The target was a PRD domain-containing protein from Bacillota, possibly represented here by a single domain. Its binding site comprised several helical segments and a loop that presented both exposed backbone and hydrophobic side chains.

Target sequence: METLNNLKIKLNIKNEDFDEIVIEIKKIDIKLKEENIVLNEQFEIGLYSHMFSFIKRLKNNEKVMAISDEILSQLDEESIELSKSILKPLFSMYDVPIDMSEVALVAIHIQTVKENCMEGREIDG

Starting binder, a 65-residue minibinder: SEKLFRQLESSLVDLTNAIGDYEYLAEHGKKTAKVEKMLRILKRLRKELEKEIEKVYNEIVAAAQ

Predicted structure:
Amino acid sequence: METLNNLKIKLNIKNEDFDEIVIEIKKIDIKLKEENIVLNEQFEIGLYSHMFSFIKRLKNNEKVMAISDEILSQLDEESIELSKSILKPLFSMYDVPIDMSEVALVAIHIQTVKENCMEGREIDG
Amino acid sequence: SEKLFRQLESSLVDLTNAIGDYEYLAEHGKKTAKVEKMLRILKRLRKELEKEIEKVYNEIVAAAQ
């Protein structure tokens, strides 16, 4: 995917790390398409760059800050569930318990994509 | 604590990107009450995170003495 190649260059990602991460991102892309979630370039860059960071954190046994319940309360159940569906295989792959803070961060991206697609057919710049 | 510092900075980048997505929505005809509320929450959290990063940085500097 052209966006992924652009991110590799922008983030200066090594070939071996890139190849490994691309496999997982392609699985995510398939799952998003199954859910009729359409990414424009803005959201594609945001979600995929986040996934690079997340997978890197998994490989390095690193965590993000705890996400407040206030943020979780603003996220739609559908966004949270799709995020869990995307992240569960990755948490299992690295033998890491599910981290709801990571789930919430990805759900934010999913929710913004859904809001862009579902609430407005007119996208005015 | 240097690992904590890196983790907080990574979270700040992710939070800033999330804010960017919501700002994109607001600028492209989706400035709803829900979008504005989430922007307020995320921006407040970013400020809190920035304070925590400064606190952790100061602890690292103090420990190096």

Nothing here was measured; all structures and effects were computed. The binder's first helix crossed target F43, H50, R57 and T112 and met the N61–S68 loop, while its second lay against target M65, E70, I71 and Q74. Each candidate was made from, and compared with, the best binder so far, termed the parent.

The first candidate carried L25Y, which greatly diminished predicted binding. In helix 1, the leucine had packed against target F43, T112, E115 and N116. No reliable binding mode emerged with tyrosine, whose larger, rigid ring may not have fitted there.

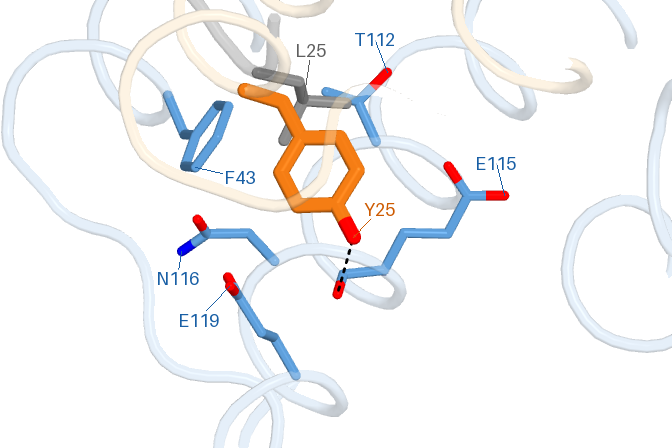
L25Y beside target F43, T112, E115 and N116, with the old side chain gray, the new one orange and target residues blue. These views use one predicted model apiece and draw its polar contacts as dashes; a bond that most other predictions lack is treated as absent in the text.

In simulations, the D21F and R44K variant was predicted to bind far less favorably than the parent. Binder D21 had hydrogen-bonded to target H109 between F43 and T112, and binder R44 had formed a salt bridge with target E70. Phenylalanine cannot make that hydrogen bond, but the complex was too uncertain to implicate either mutation.

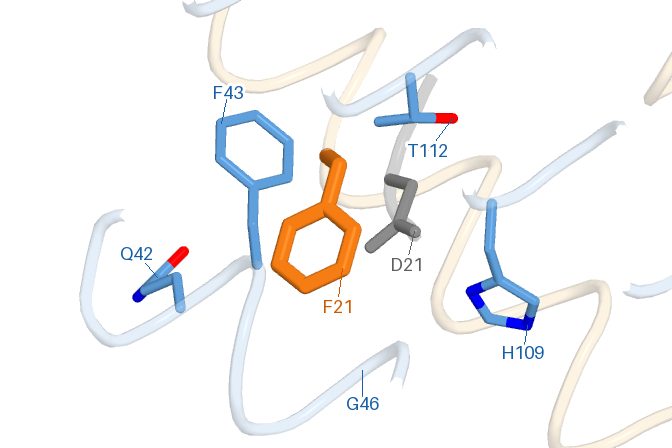
D21F near target F43, H109 and T112.

If D21N were made, binding would probably improve. Asparagine preserved the packing and the bond to target H109, and added a hydrogen bond to target T112. A neutral amide, able to donate as well as accept, may be easier to bury here than a carboxylate. This candidate became the parent.

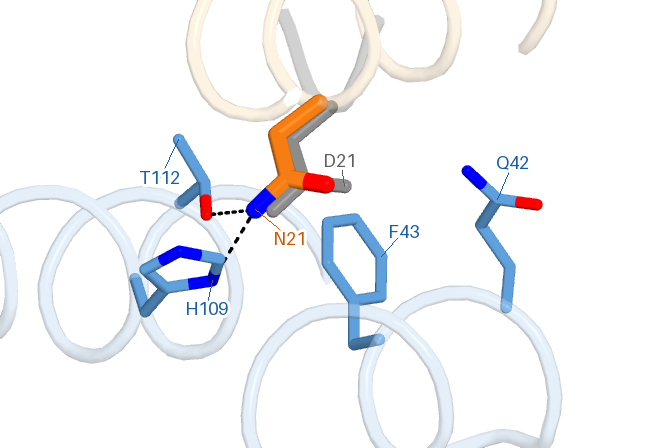
D21N among target Q42, F43, H109 and T112.

Introduced together into helix 2, K37T and L45F were a large predicted setback. Threonine all but lost the lysine's contact with target Q74, while phenylalanine extended the leucine's packing from target M65 to I67 and I71. Binder Q7 also lost its bond to the target K63 backbone, so the ring may have displaced helix 1, although its effect was not isolated.

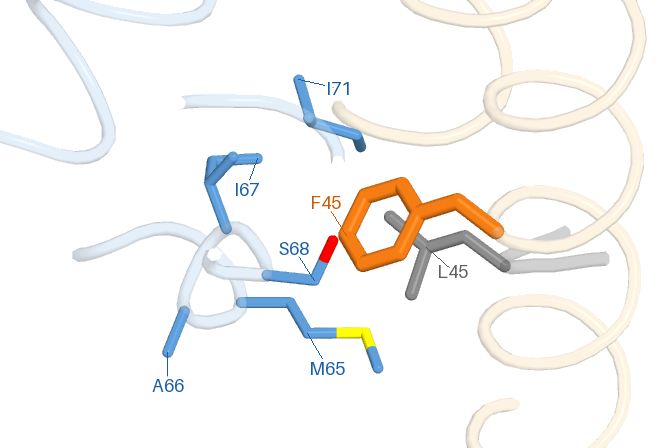
L45F beside target M65, I67 and I71.

I41D was examined next, and it enhanced computed binding. The isoleucine had rested on target E70, I71 and Q74; aspartate instead hydrogen-bonded to Q74, despite the like charge of E70 nearby. On helix 1, binder S10 and D14 gained bonds to target S53, and N17 to the target G46 backbone, while N21 lost target T112. A favorable resettling of the binder may have outweighed the repulsion, and D41 was retained.

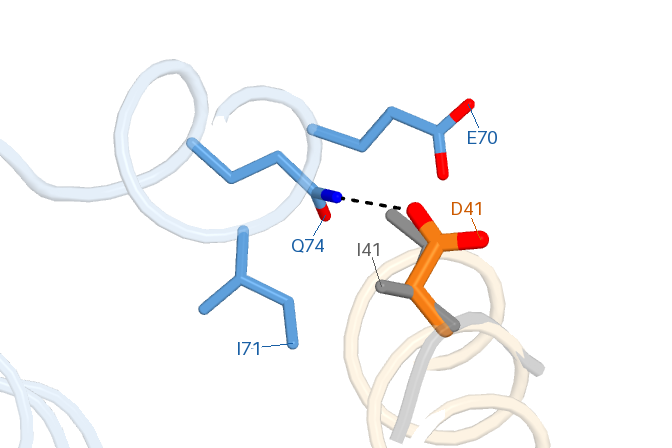
I41D facing target E70, I71 and Q74.

The modelled Q7K and Y24L variant bound much less favorably than the parent. Leucine kept the tyrosine's packing on target Q42 and F43. Lysine, however, shifted from target E62 toward V64 and gave up the glutamine's bond to the K63 backbone. A loosened hold on the loop was a plausible cause, though Y24L could have contributed.

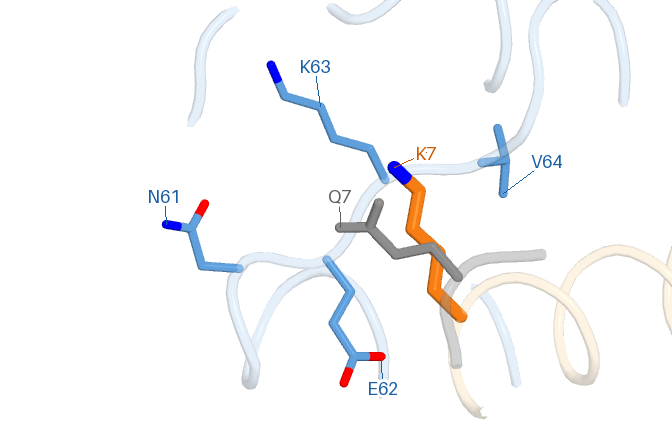
Q7K along the target loop from N61 to V64.

With K34M and K37W, binding would probably be severely compromised. Binder K34 had formed salt bridges with target D76 and E115, and K37 had touched target Q74. The binder now adopted a different orientation, with methionine on target Q74, L75, I108 and Q111 and tryptophan on target I67, I71 and L105. This hydrophobic packing apparently did not compensate for the arrangement it replaced.

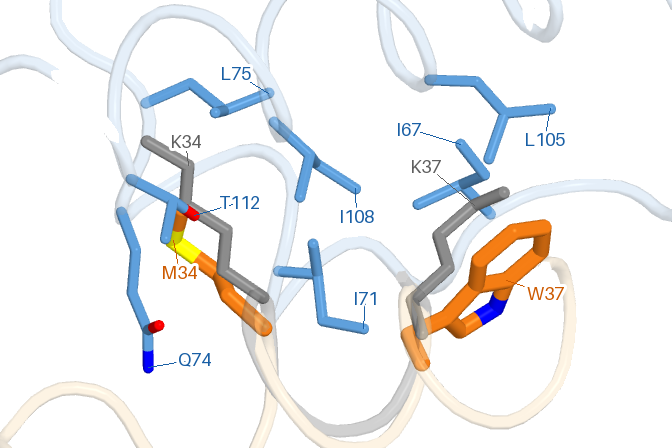
K34M and K37W near target I67, I71, Q74, L75, L105 and I108, with the old binder superimposed on the new pose.

K37R with M38V was a major setback for predicted binding, and left the binder without a dependable placement. Both original residues had contacted target Q74, and M38 also reached target I71 and L75. Valine is shorter and less suited to a helix, which might explain the loss, but the arginine was not tested separately.

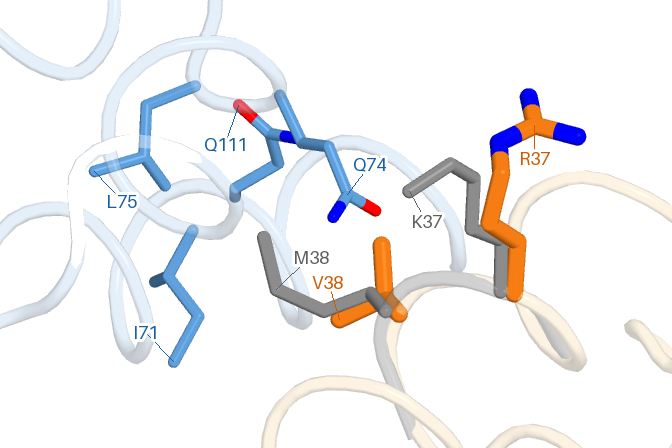
M38V and K37R near target I71, Q74 and L75, with the variant overlaid on the parent's pose.

The next candidate combined Q7E and L45Q, and predicted binding was enhanced. Glutamate kept the glutamine's loop contacts. At position 45, glutamine preserved the leucine's packing on target M65 and I71, reached I67 and S68, and hydrogen-bonded to the backbone of A66 and S68. Satisfying this exposed backbone was the likelier source of the gain, though it was not isolated. Both mutations were carried forward, despite the loss of binder R44's salt bridge.

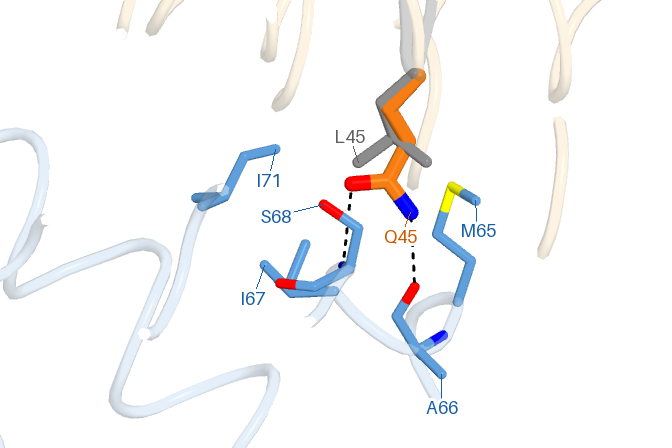
L45Q against target M65, A66, I67, S68 and I71.

In simulations, the A18Q and Q45E variant was computed to bind far less favorably, with no well-defined complex. Binder A18 had only grazed target I108 and H109, where glutamine may have lacked room. Glutamate at 45, unlike the amide it replaced, could not donate a hydrogen bond to the target backbone. Either change might have been responsible.

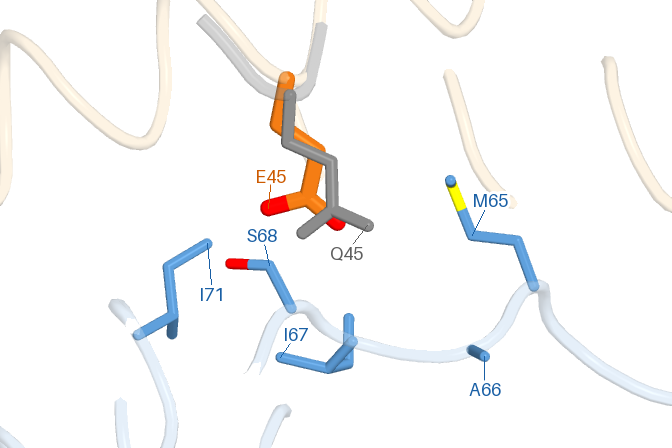
Q45E near target M65, A66, S68 and I71, with the variant overlaid on the parent's pose.

If G29H were made in the binder's connecting loop, binding would probably be little changed. Glycine had scarcely reached target E119, whereas histidine packed on it and hydrogen-bonded to target N116. Such peripheral contacts may be worth little in competition with water, and the parent was kept.

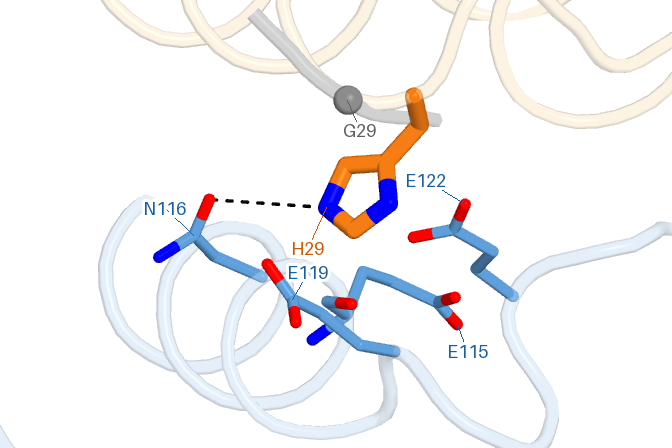
G29H beside target N116 and E119.

Introduced near the start of helix 1, K3L was roughly neutral for computed binding and was not adopted. Leucine lost the lysine's bond to the target N61 backbone and most of its contact with E62, while binder S10 lost its bond to target S53. These interactions therefore seemed dispensable.

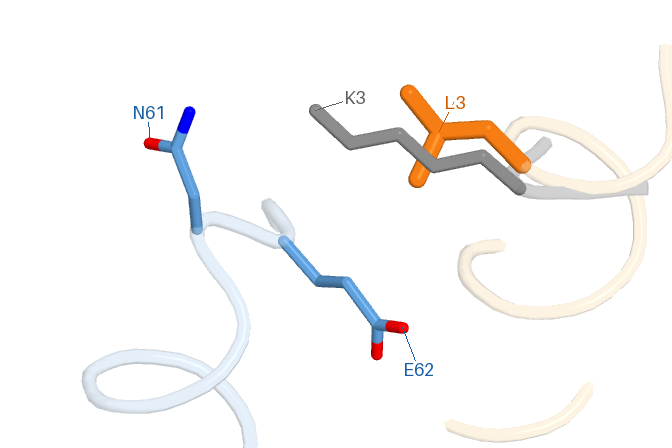
K3L near target N61 and E62.

D14Q was then examined and left predicted binding essentially unaffected. Glutamine kept the aspartate's bond to target H50 but lost the bond to S53 and the salt bridge with R57. New packing on target L105, and binder N21's restored bond to target T112, may have offset this. The parent was unchanged.

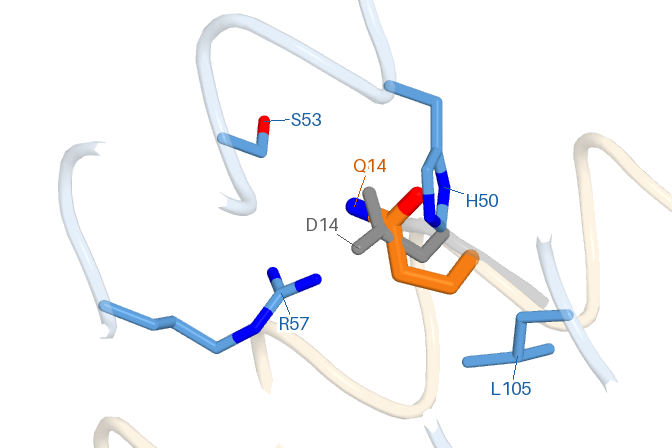
D14Q among target H50, S53, R57 and L105.

The modelled S11R and Y22Q variant bound much less favorably than the parent. Arginine kept the serine's bond to the target M65 backbone and spread onto V64, I67 and L105, while glutamine traded the tyrosine's packing on target I108 and T112 for a bond to T112. Placing a bulky charge among hydrophobic residues and uncovering I108 were both plausible costs.

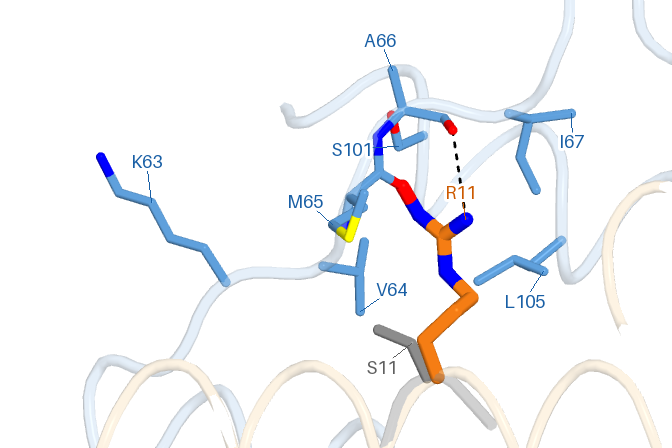
S11R beside target V64, M65, I67 and L105.

Were E7V and A18E made, binding would probably be badly compromised; no convincing complex was obtained. Valine removed the polar side chain from a position that had bonded to the target K63 backbone, and glutamate replaced a small alanine facing target I108 and H109 with a charge. Their effects could not be separated.

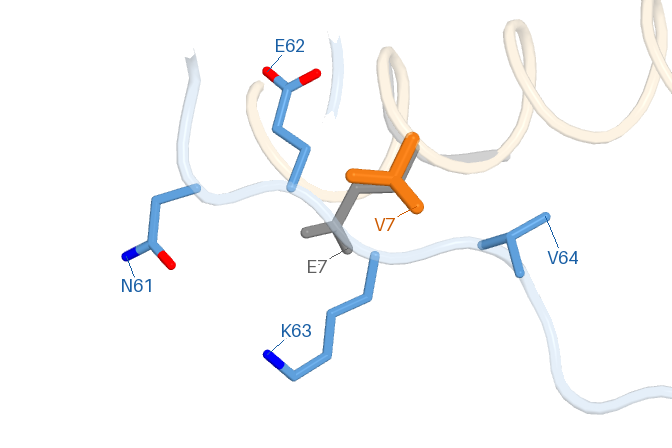
E7V near target E62 and K63, with the variant overlaid on the parent's pose.

Together, S10W and D14V were an approximately neutral change in the predictions, and neither was kept. Tryptophan exchanged the serine's bonds to target S53 and R57 for packing on S53, K56, R57 and E62 and a bond to E62. Valine gave up the aspartate's polar interactions but packed on target H50 and L105. This patch seemed to accept packing in place of a polar network.

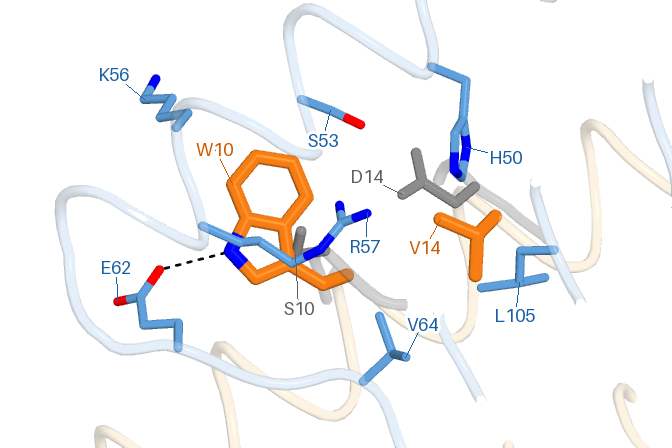
S10W and D14V near target H50, S53, K56, R57, E62 and L105.

M38E was examined alone and sharply diminished predicted binding. Methionine had packed on target I71, Q74 and L75, with its backbone bonded to Q74; glutamate retained only the packing on Q74. Together with the earlier valine candidate, this suggested a need for a long hydrophobic side chain.

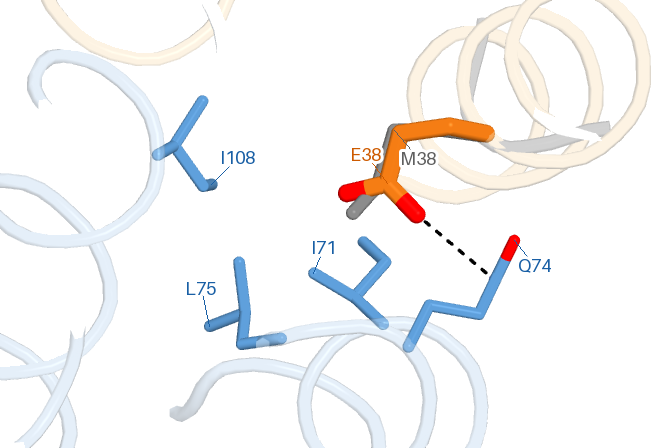
M38E facing target I71, Q74 and L75.

In simulations, the L12H and L49A variant was predicted to bind more favorably than the parent, and replaced it. Neither residue at position 12 contacted the target consistently, and alanine at 49 touched target M65 as leucine had. Binder N21 exchanged a bond to target Q42 for packing and a bond on T112. The contacts did not clearly explain the gain.

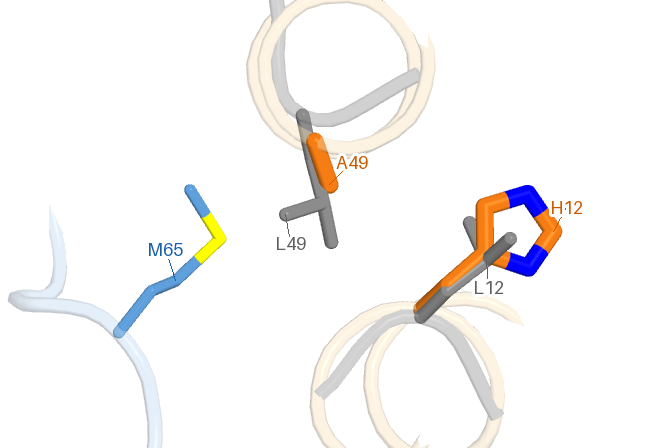
L49A and L12H, with target M65.

If E7R were made, binding would probably be compromised. Like the earlier lysine, arginine moved from target E62 toward V64 and lost the bond to the K63 backbone. Because glutamine and glutamate had both made that bond, a long cationic side chain appeared poorly suited to this position, and the mutation was discarded.

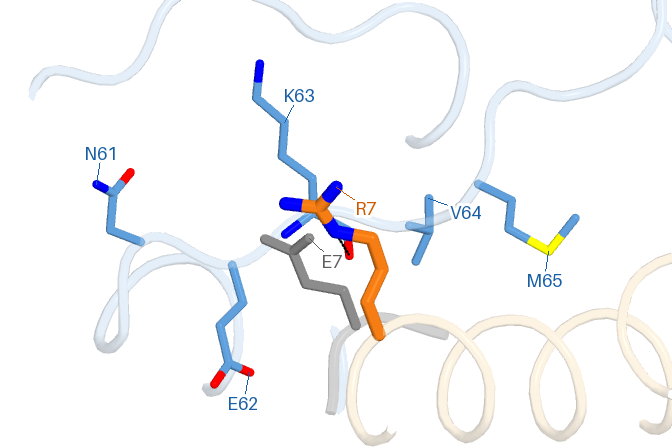
E7R along the target loop from N61 to M65.

The best design overall thus carried Q7E, L12H, D21N, I41D, L45Q and L49A. It was predicted to bind far more favorably than the starting binder, through a confidently modelled interface.

Final sequence: SEKLFRELESSHVDLTNAIGNYEYLAEHGKKTAKVEKMLRDLKRQRKEAEKEIEKVYNEIVAAAQ

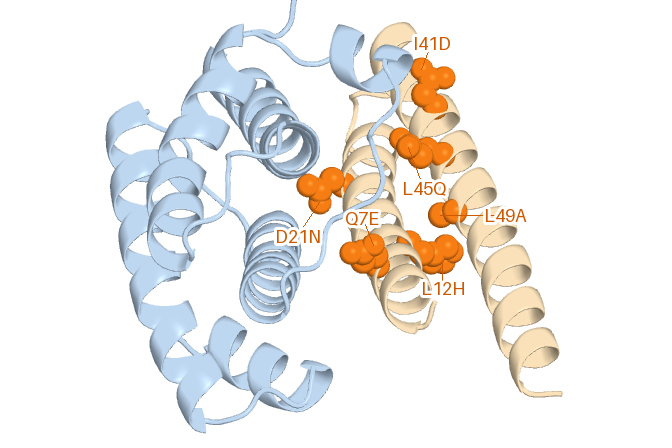
The final complex, with the target pale blue, the binder pale orange and side chains that differ from the start as orange spheres.

For this target, the predictions favored polar side chains that engaged the loop backbone: glutamate or glutamine at binder position 7 for target K63, and glutamine at 45 for target A66 and S68. They also favored asparagine at 21 between target H109 and T112, aspartate at 41 facing target Q74, and aliphatic packing from leucine at 25 and methionine at 38. Binder positions 3, 10, 14 and 29 tolerated the changes tried.

The predictions argued against tyrosine at binder position 25, glutamate at 38 and arginine at 7. Less certainly, because these came only from paired mutations, they discouraged enlarging binder S11 or A18, placing phenylalanine at 21 or 45, and replacing Y22 or the helix 2 lysines K34 and K37. Added contacts alone did not reliably improve predicted binding.